The target is a DUF4377 domain-containing protein from Tenacibaculum.

Target sequence: MGTMIYTKISSLFTRTISKKPKKEKLITIASKRIVNNINSLKKGILIKEKSFNDWTLYNRDIKGFIYEDGYEYELIVSENDIEKTFSLVRVLTKTKKLSENLPC

Starting nanobody, numbered sequentially: DVQLVESGGGVVQPGGSLRLSCVASGYTISTSFMGWYRQAPGKEREKVAHIFIKGKTEYADSAKGRFTISRDESKNTVYLQMNSLRPEDTAAYYCRALNLVLLGDYWGQGTLVTVSS

Modelled complex:
């Protein structure tokens, strides 16, 4: 339900105009991942966002981010609007600690 | 297939009590971190209570002293006992399970709680 915008483009050399600003957001990455122990091949990252103050499962990679167990991170990420995945913009903090209230 | 079904919501007067139930199917709750969340009209969804796999409980400040989360593994059910209800507790209440074996984060459809005279 966005605002309807009338834009007329009559160009022989069309260039796709990206009007979506990159949405960067702060997320917290938990110091432990959830591991499927039967085959040990999938690892779920736990993320906390400002809009929901609780750990949520992010069962995908964050592009450009190399996770290290034992550290809680604060990251600036950008979100891919199509795939709904995150790419690393910048690591703000990397703190050696056990994150609180982990589901395990 | 994993399913969470909440029940026990309803209309109650201020100061009253309700007990919500969340019946899980498709897995056992002993391998899940479970919790209750709520969303009032026009507000963001918020934590109410958690119960960890080993049984430790945690509550939002708004729920401490009034609400109790518990579970019955024989019935594969998690409960939320809500006492001393207030109008600001009016919300849809959702059960959540984060299952460590399935690596799944599951939500129920919700049960409505209305606190009004």
């Amino acid at each position: 339900m966005g605002t309807m915008i009338y834009t007329k483009i009559s160009s022989l050399f069309t260039r796709t105009i990206s009007k979506k600003p990159k949405k960067e957001k702060l997320i917290t990455i938990a110091s432990k991942r959830i591991v499927n122990n039967i085959n040990s091949l999938k690892k779920g990252i736990l993320i906390k966002e400002k809009s929901f103050n609780d750990w949520t499962l992010y069962n995908r990679d964050i592009k450009g981010f190399i996770y290290e167990d034992g550290y809680e991170y604060e990251l600036i990420v950008s979100e891919n609007d199509i795939e709904k995945t995150f790419s690393l913009v910048r690591v703000l903090t990397k703190t050696k600690k056990l994150s609180e209230n982990l589901p395990c | 297939d994993v399913q969470l079904v909440e029940s026990g919501g309803g209309v109650v007067q201020p100061g009253g009590s309700l007990r919500l139930s969340c019946v899980a199917s498709g897995y056992t709750i002993s391998t899940s971190f479970m919790g209750w969340y709520r969303q009032a009209p026009g507000k963001e969804r918020e934590k109410v209570a958690h119960i960890f796999i080993k049984g430790k409980t945690e509550y939002a400040d708004s729920a401490k002293g009034r609400f109790t989360i518990s579970r019955d593994e024989s019935k594969n059910t998690v409960y939320l006992q809500m006492n001393s209800l207030r109008p600001e507790d009016t919300a849809a209440y959702y059960c959540r399970a984060l299952n460590l074996v399935l690596l799944g984060d599951y939500w129920g459809q919700g049960t409505l709680v209305t606190v009004s005279s």

All structures and binding outcomes here are computed predictions, not laboratory measurements.

## Mutant 1

In the nanobody binder, Thr28 in CDR1 has no steady target contact, and Glu58 in CDR2 only grazes target Asn101. What does Thr28Ser + Glu58Leu do?

Result: Predicted binding is essentially unchanged, so the starting design remains the baseline. Ser28 and Leu58 engage the target as little as their predecessors, which probably explains the indifference.

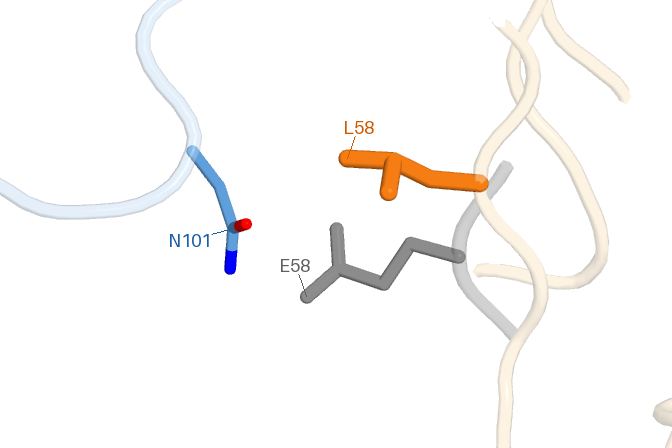
Glu58Leu beside target Asn101, with the old side chain gray, the new one orange and the target blue. In every panel, a dashed line is a polar contact in that particular model; the text goes by what most predictions agree on, which may be fewer bonds.

## Mutant 2

Binder Leu100, in CDR3, rests against target Ile34. How does Leu100Phe fare?

Result: The mutation is predicted to boost binding and enters the baseline. Phe100 keeps target Ile34 and adds Cys104, while binder Leu103 picks up target Lys43. The broader aromatic ring seems to cover more of this nonpolar patch.

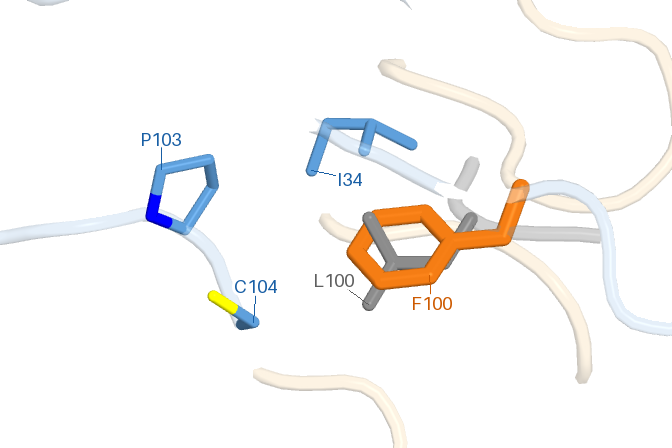
Leu100Phe with target Ile34, Pro103 and Cys104.

## Mutant 3

In CDR3, Arg96 forms a salt bridge with target Asp54 and a hydrogen bond to the backbone of target Trp55, while Phe100 covers target Ile34 and Cys104. What follows from Arg96Met + Phe100Trp?

Result: The pair is predicted to be severely damaging, and no reliable binding arrangement emerges. Methionine cannot replace arginine's polar bonds, and tryptophan may be too bulky; either could be responsible.

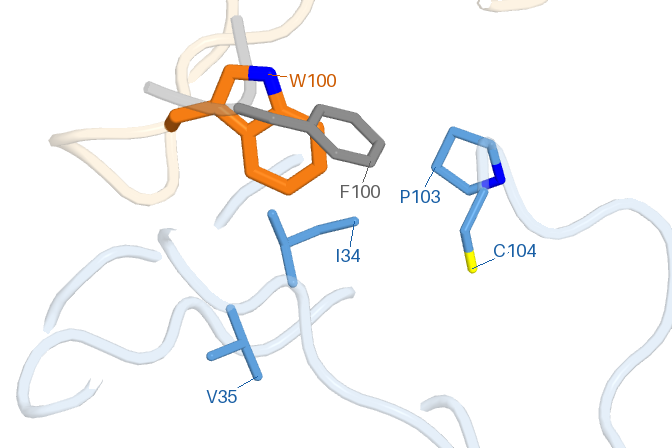
Phe100Trp overlaid on the baseline pose, with target Ile34, Val35, Pro103 and Cys104.

## Mutant 4

Binder Phe52, in CDR2, touches target Pro103 and Cys104. Leu103, in CDR3, lies against target Ile34, Lys42 and Lys43, with a backbone hydrogen bond to Asn59. What about Phe52Tyr + Leu103Ile?

Result: This combination is predicted to be advantageous, and both mutations are kept. Tyr52 packs only against target Pro103. Ile103 meets target Ile34, Val35, Asn36, Lys42 and Leu57 and retains the Asn59 bond. Binder Leu102 gains a backbone hydrogen bond to target Lys42, while binder Val101 leaves target Ile38. CDR3 may sit more snugly, but neither mutation can be credited alone.

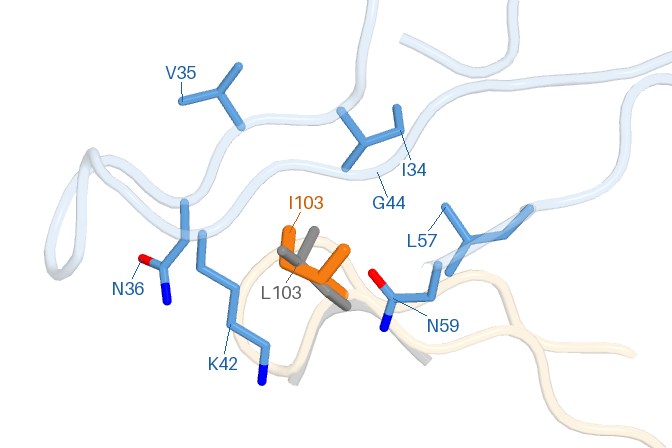
Leu103Ile among target Ile34, Val35, Asn36, Lys42, Leu57 and Asn59.

## Mutant 5

In CDR3, Gly104 brushes target Leu57, while Asp105 packs against that leucine and hydrogen-bonds to its backbone. How does Gly104Met + Asp105Phe compare?

Result: Predicted binding falls sharply, and the binder cannot be placed with confidence. Phenylalanine lacks aspartate's hydrogen-bonding side chain, and two enlarged neighbors might also distort the loop.

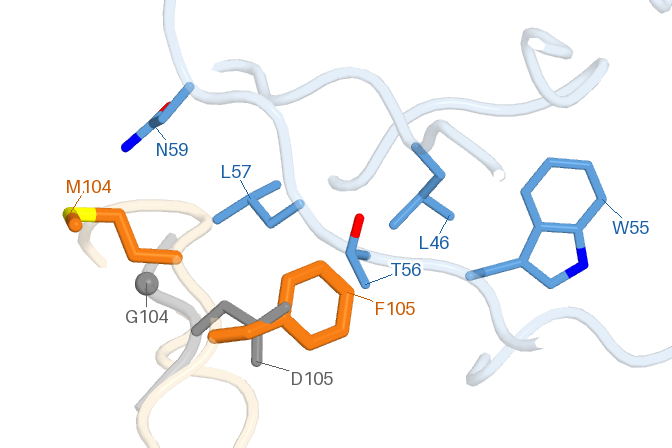
Gly104Met + Asp105Phe overlaid on the baseline pose, near target Thr56, Leu57 and Asn59.

## Mutant 6

Binder Phe33, in CDR1, and Tyr52 both lean on target Pro103. What happens with Phe33Val + Tyr52Trp?

Result: The mutations are predicted to diminish binding greatly, leaving no dependable complex. Aromatic faces suit proline rings, so removing one and enlarging the other plausibly spoils the fit.

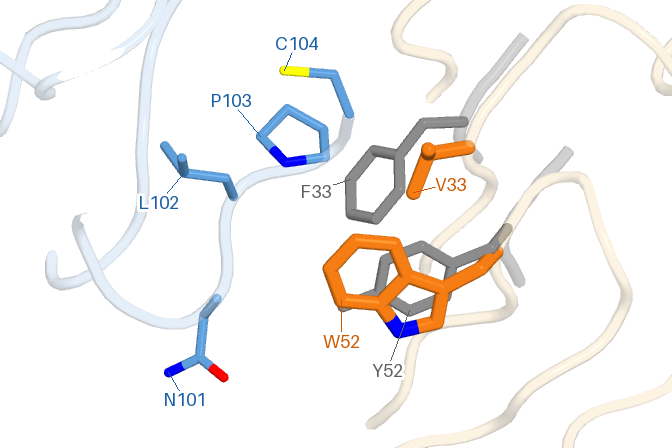
Phe33Val + Tyr52Trp with target Asn101, Leu102, Pro103 and Cys104.

## Mutant 7

Binder Tyr52 sits against target Pro103, and binder Gly104 scarcely reaches target Leu57. What is the effect of Tyr52Asn + Gly104Met?

Result: This pair is predicted to be damaging. Asn52 hardly touches target Pro103, and Met104 only skims target Leu57 and Asn59. Target Asp54 loses its hydrogen bond with binder His50 but gains a salt bridge with binder Lys47. Lost aromatic packing is a plausible cause. Because a pose survives with Met104, suspicion in mutant 5 shifts toward Phe105.

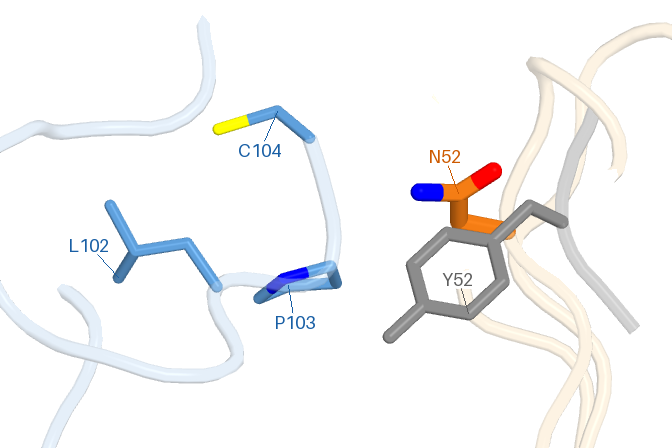
Tyr52Asn with target Leu102, Pro103 and Cys104.

## Mutant 8

Binder Asp105 holds target Leu57 through packing and a hydrogen bond to its backbone. What does the extra carbon of Asp105Glu do?

Result: The mutation is predicted to be tolerated without clear gain, so Asp105 stays. Glu105 preserves both interactions and also touches target Thr56. Either acidic side chain can apparently do the job.

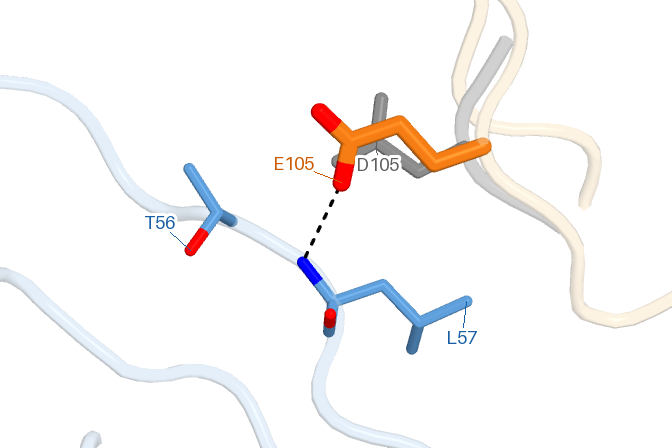
Asp105Glu beside target Thr56 and Leu57.

## Mutant 9

Binder Arg96 bonds with target Asp54 and Trp55, while binder Ile103 nestles among target Ile34, Lys42, Leu57 and their neighbors. How does Arg96Lys + Ile103Leu turn out?

Result: Although chemically conservative, the pair is predicted to be highly damaging, with no trustworthy pose. Earlier baselines accommodate Leu103, so lysine is the likelier culprit: it keeps the charge but lacks arginine's reach and flat array of hydrogen-bond donors.

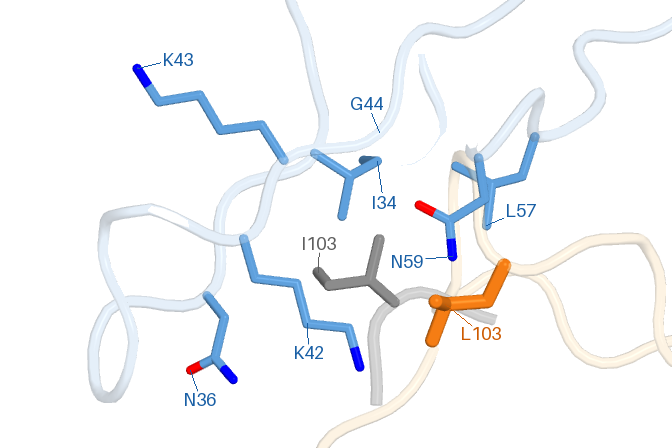
Ile103Leu overlaid on the baseline pose, among target Ile34, Asn36, Lys42 and Leu57.

## Mutant 10

Binder Phe33 contacts target Pro103, and Leu98 in CDR3 spans target Ile34 and Pro103. What comes of Phe33Ala + Leu98Pro?

Result: A steep loss of binding is predicted, and the binder's placement becomes uncertain. Both mutations probably strip packing from target Pro103, and proline may also strain the CDR3 backbone.

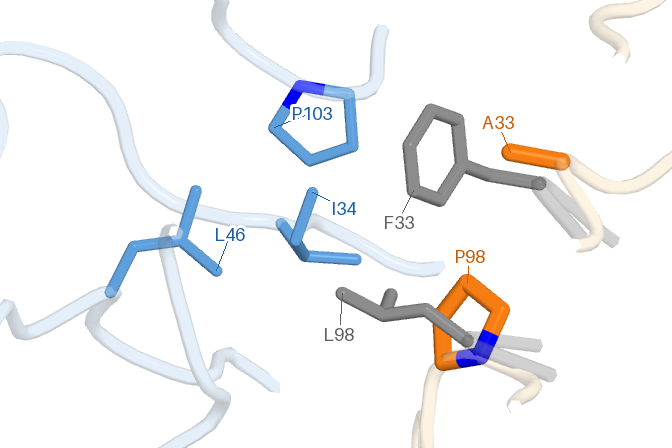
Phe33Ala + Leu98Pro overlaid on the baseline pose, with target Ile34, Leu46 and Pro103.

## Mutant 11

His50, in CDR2, hydrogen-bonds to target Asp54, and binder Ile103 has target Ile34, Lys42 and Leu57 among its partners. What does His50Met + Ile103Arg bring?

Result: Together they are predicted to diminish binding drastically, and no convincing pose appears. Methionine presumably forfeits the hydrogen bond, while arginine would bring positive charge near target lysines. Their separate effects are unknown.

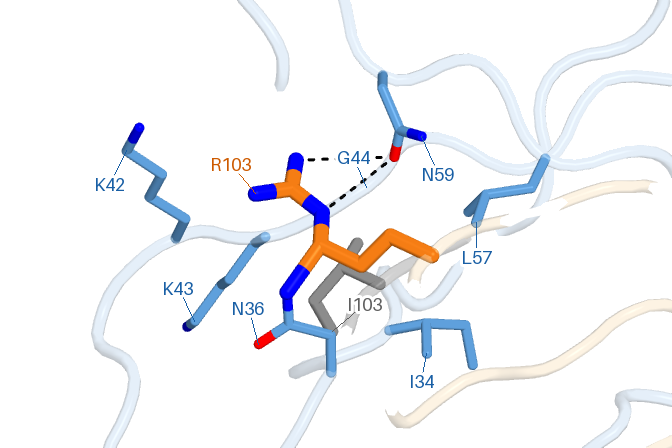
Ile103Arg among target Ile34, Lys42, Lys43 and Leu57.

## Mutant 12

In CDR3, Leu102 makes a backbone hydrogen bond to target Lys42, and Asp105 bonds to the backbone of target Leu57. How does Leu102Trp + Asp105Leu perform?

Result: The combination is predicted to be very damaging, leaving the complex unresolved. Leucine resembles aspartate in size but has no side-chain hydrogen-bond acceptor, which may matter here. Tryptophan's bulk could contribute too.

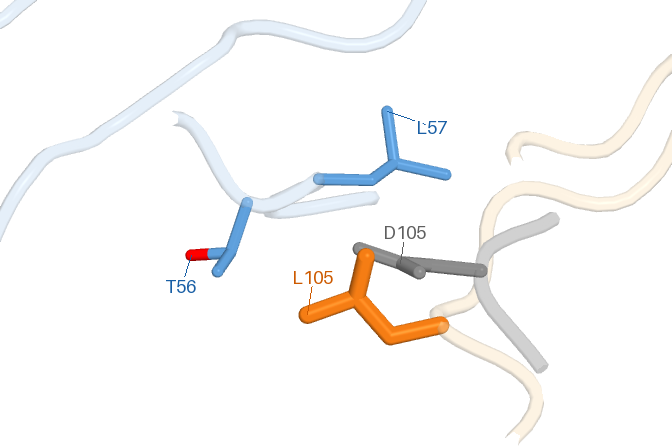
Asp105Leu overlaid on the baseline pose, beside target Thr56 and Leu57.

## Mutant 13

Binder Phe33 and Leu98 share target Pro103, with Leu98 also touching target Ile34. Where does Phe33Trp + Leu98Met lead?

Result: The pair is predicted to boost binding, and this mutant becomes the baseline. Trp33 stays on target Pro103, while Met98 keeps leucine's partners and adds target Leu46 and Leu57. Binder Tyr52 now hydrogen-bonds to the backbone of target Leu102. A wider ring and a longer, flexible chain may together fill this hydrophobic surface more fully.

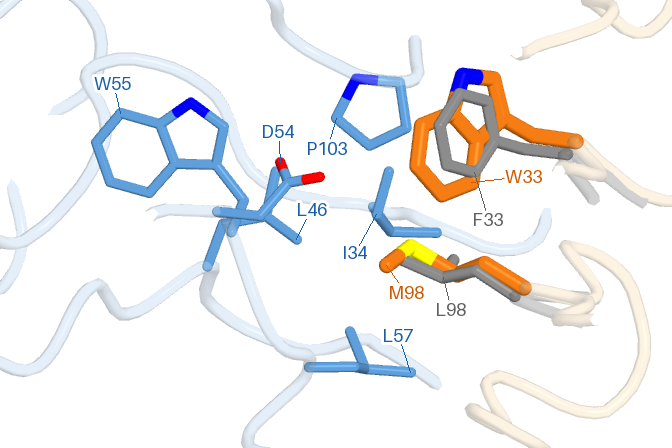
Phe33Trp + Leu98Met with target Ile34, Leu46, Leu57 and Pro103.

## Mutant 14

Binder Ile103 now contacts target Ile34, Val35, Asn36, Lys42, Lys43 and Leu57, with a backbone bond to Asn59. What does Ile103Leu do alone?

Result: Predicted binding holds about level, and the baseline keeps Ile103. Leu103 trades packing against target Val35 and Leu57 for Asn59, and nearby contacts rearrange. Either isomer seems to fit, which points toward Tyr52 in mutant 4 and Lys96 in mutant 9 as the influential changes, though the backgrounds differ.

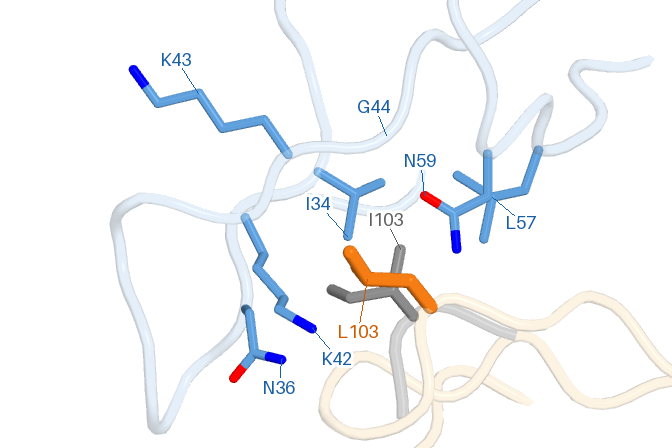
Ile103Leu among target Ile34, Asn36, Lys42, Lys43, Leu57 and Asn59.

## Mutant 15

Binder Phe100 lies across target Ile34, Pro103 and Cys104. How does Phe100Leu compare?

Result: This reversal is predicted to diminish binding sharply. Leu100 reaches only target Ile34, binder Tyr52 loses its bond to target Leu102, and binder Met98 leaves target Leu57. The ring appears both to bridge two stretches of the target and to support neighboring contacts.

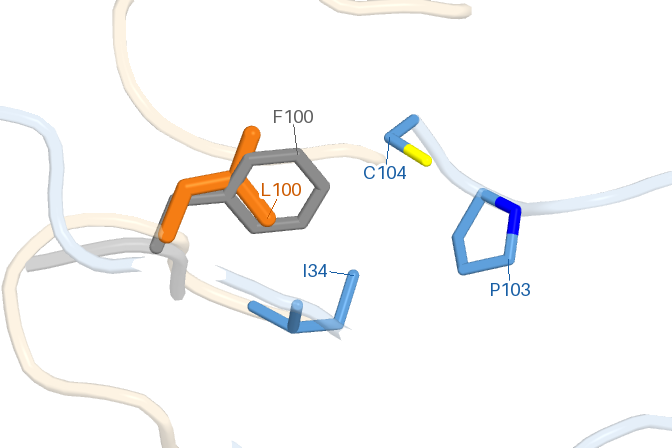
Phe100Leu with target Ile34, Pro103 and Cys104.

## Mutant 16

Binder Ile103 fills the site around target Ile34, Lys42 and Leu57, and binder Asp105 bonds to that leucine's backbone. What happens with Ile103Asn + Asp105Gln?

Result: The two amides are predicted to be severely damaging, and no credible pose remains. Polar asparagine probably replaces isoleucine's packing poorly, though losing the acid at 105 may also count.

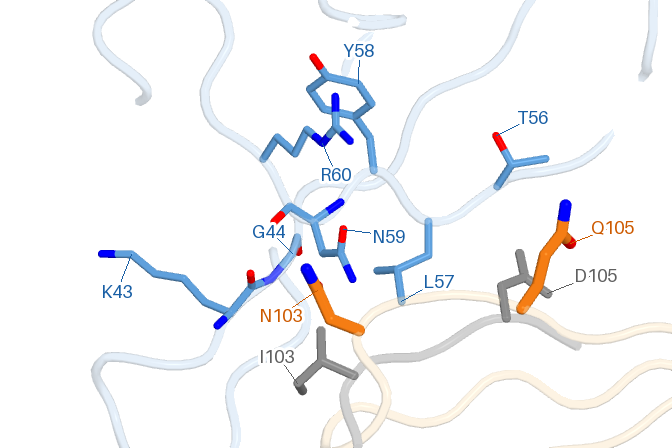
Ile103Asn + Asp105Gln overlaid on the baseline pose, near target Lys43, Leu57 and Asn59.

## Mutant 17

Binder Glu58 lightly touches target Asn101, as binder Gly104 does target Leu57. What is the effect of Glu58Asn + Gly104Gln?

Result: These mutations are predicted to be advantageous and join the baseline. Asn58 still only grazes target Asn101, Gln104 skims target Leu57 and Asn59, and binder Ile103 loses target Val35. The contacts do not explain the gain.

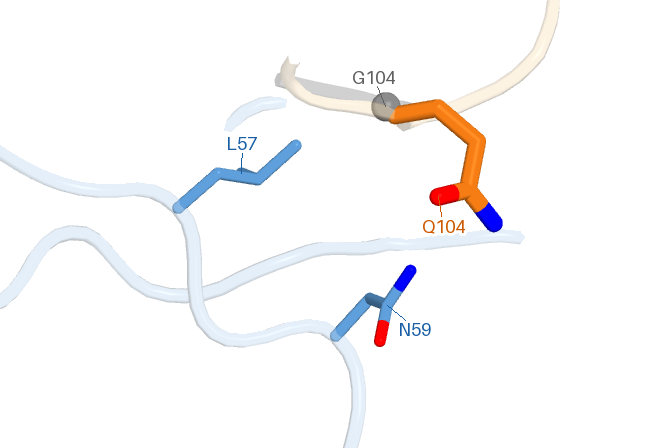
Gly104Gln beside target Leu57 and Asn59.

## Mutant 18

Binder Ile103 packs against target Ile34, Asn36, Lys42, Lys43 and Leu57. How does Ile103Asp fare beside those lysines?

Result: Predicted binding drops steeply, with no well-defined complex. Despite its positive charges, the site seems to need nonpolar packing, to which lysine's hydrocarbon stem contributes. Burying a short carboxylate there is probably costly.

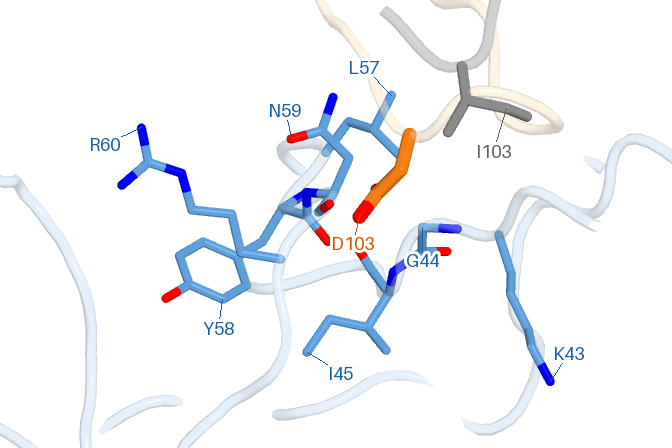
Ile103Asp overlaid on the baseline pose, near target Lys43, Leu57, Asn59 and Arg60.

## Mutant 19

In CDR3, Val101 makes a backbone hydrogen bond to target Asn36, and Asp105 packs and bonds with target Leu57. What follows from Val101Phe + Asp105Gln?

Result: The pair is predicted to diminish binding greatly. The pose shifts, and Phe101 merely brushes target Asn36, although Gln105 bonds to target Asn59 and the Leu57 backbone. In the binder framework, Tyr37 loses target Phe52 and Asp54, Lys47 gains target Phe52 and Thr56, and Arg45 approaches the like-charged target Lys84. The displacement probably costs more than the new contacts return.

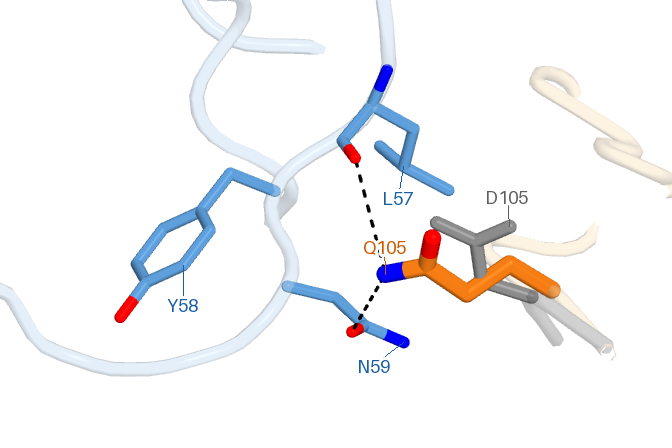
Asp105Gln with target Leu57, Tyr58 and Asn59, the baseline binder overlaid on the new pose.

## What this target wants

The best design is mutant 17, predicted to bind far better than the start. It carries Phe33Trp + Phe52Tyr + Glu58Asn + Leu98Met + Leu100Phe + Leu103Ile + Gly104Gln.

Final sequence: DVQLVESGGGVVQPGGSLRLSCVASGYTISTSWMGWYRQAPGKEREKVAHIYIKGKTNYADSAKGRFTISRDESKNTVYLQMNSLRPEDTAAYYCRAMNFVLIQDYWGQGTLVTVSS

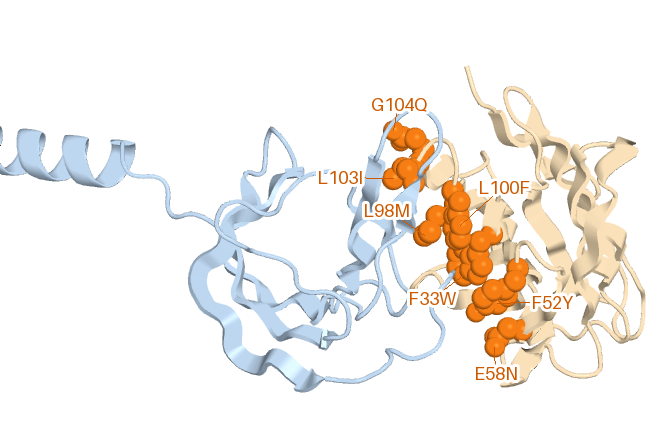
The final complex, with the target pale blue, the binder pale orange and side chains that differ from the start as orange spheres.

The predictions favor aromatic rings around target Pro103, supplied by binder Trp33, Tyr52 and Phe100. The evidence is cleanest for Phe100, which is tested alone and also covers target Ile34 and Cys104. They also favor nonpolar chains nearby: binder Met98 reaching target Leu46 and Leu57, and isoleucine or leucine at binder position 103 against target Ile34, Asn36, Lys42 and Lys43.

The favored polar contacts join binder Tyr37 and His50 to target Asp54, binder Arg96 to the backbone of target Trp55, and aspartate or glutamate at binder position 105 to the backbone of target Leu57. Framework Tyr37, Arg45 and Trp107 surround target Phe52, though no mutant tests them. Binder Asn58 and Gln104 are favored as a pair, for unclear reasons.

The predictions argue against leucine at binder position 100 and aspartate at 103. On the less certain evidence of paired mutations, they also discourage shrinking the binder's rings at 33 and 52, replacing His50 or Arg96, or placing proline at 98, asparagine or arginine at 103, or an uncharged residue at 105.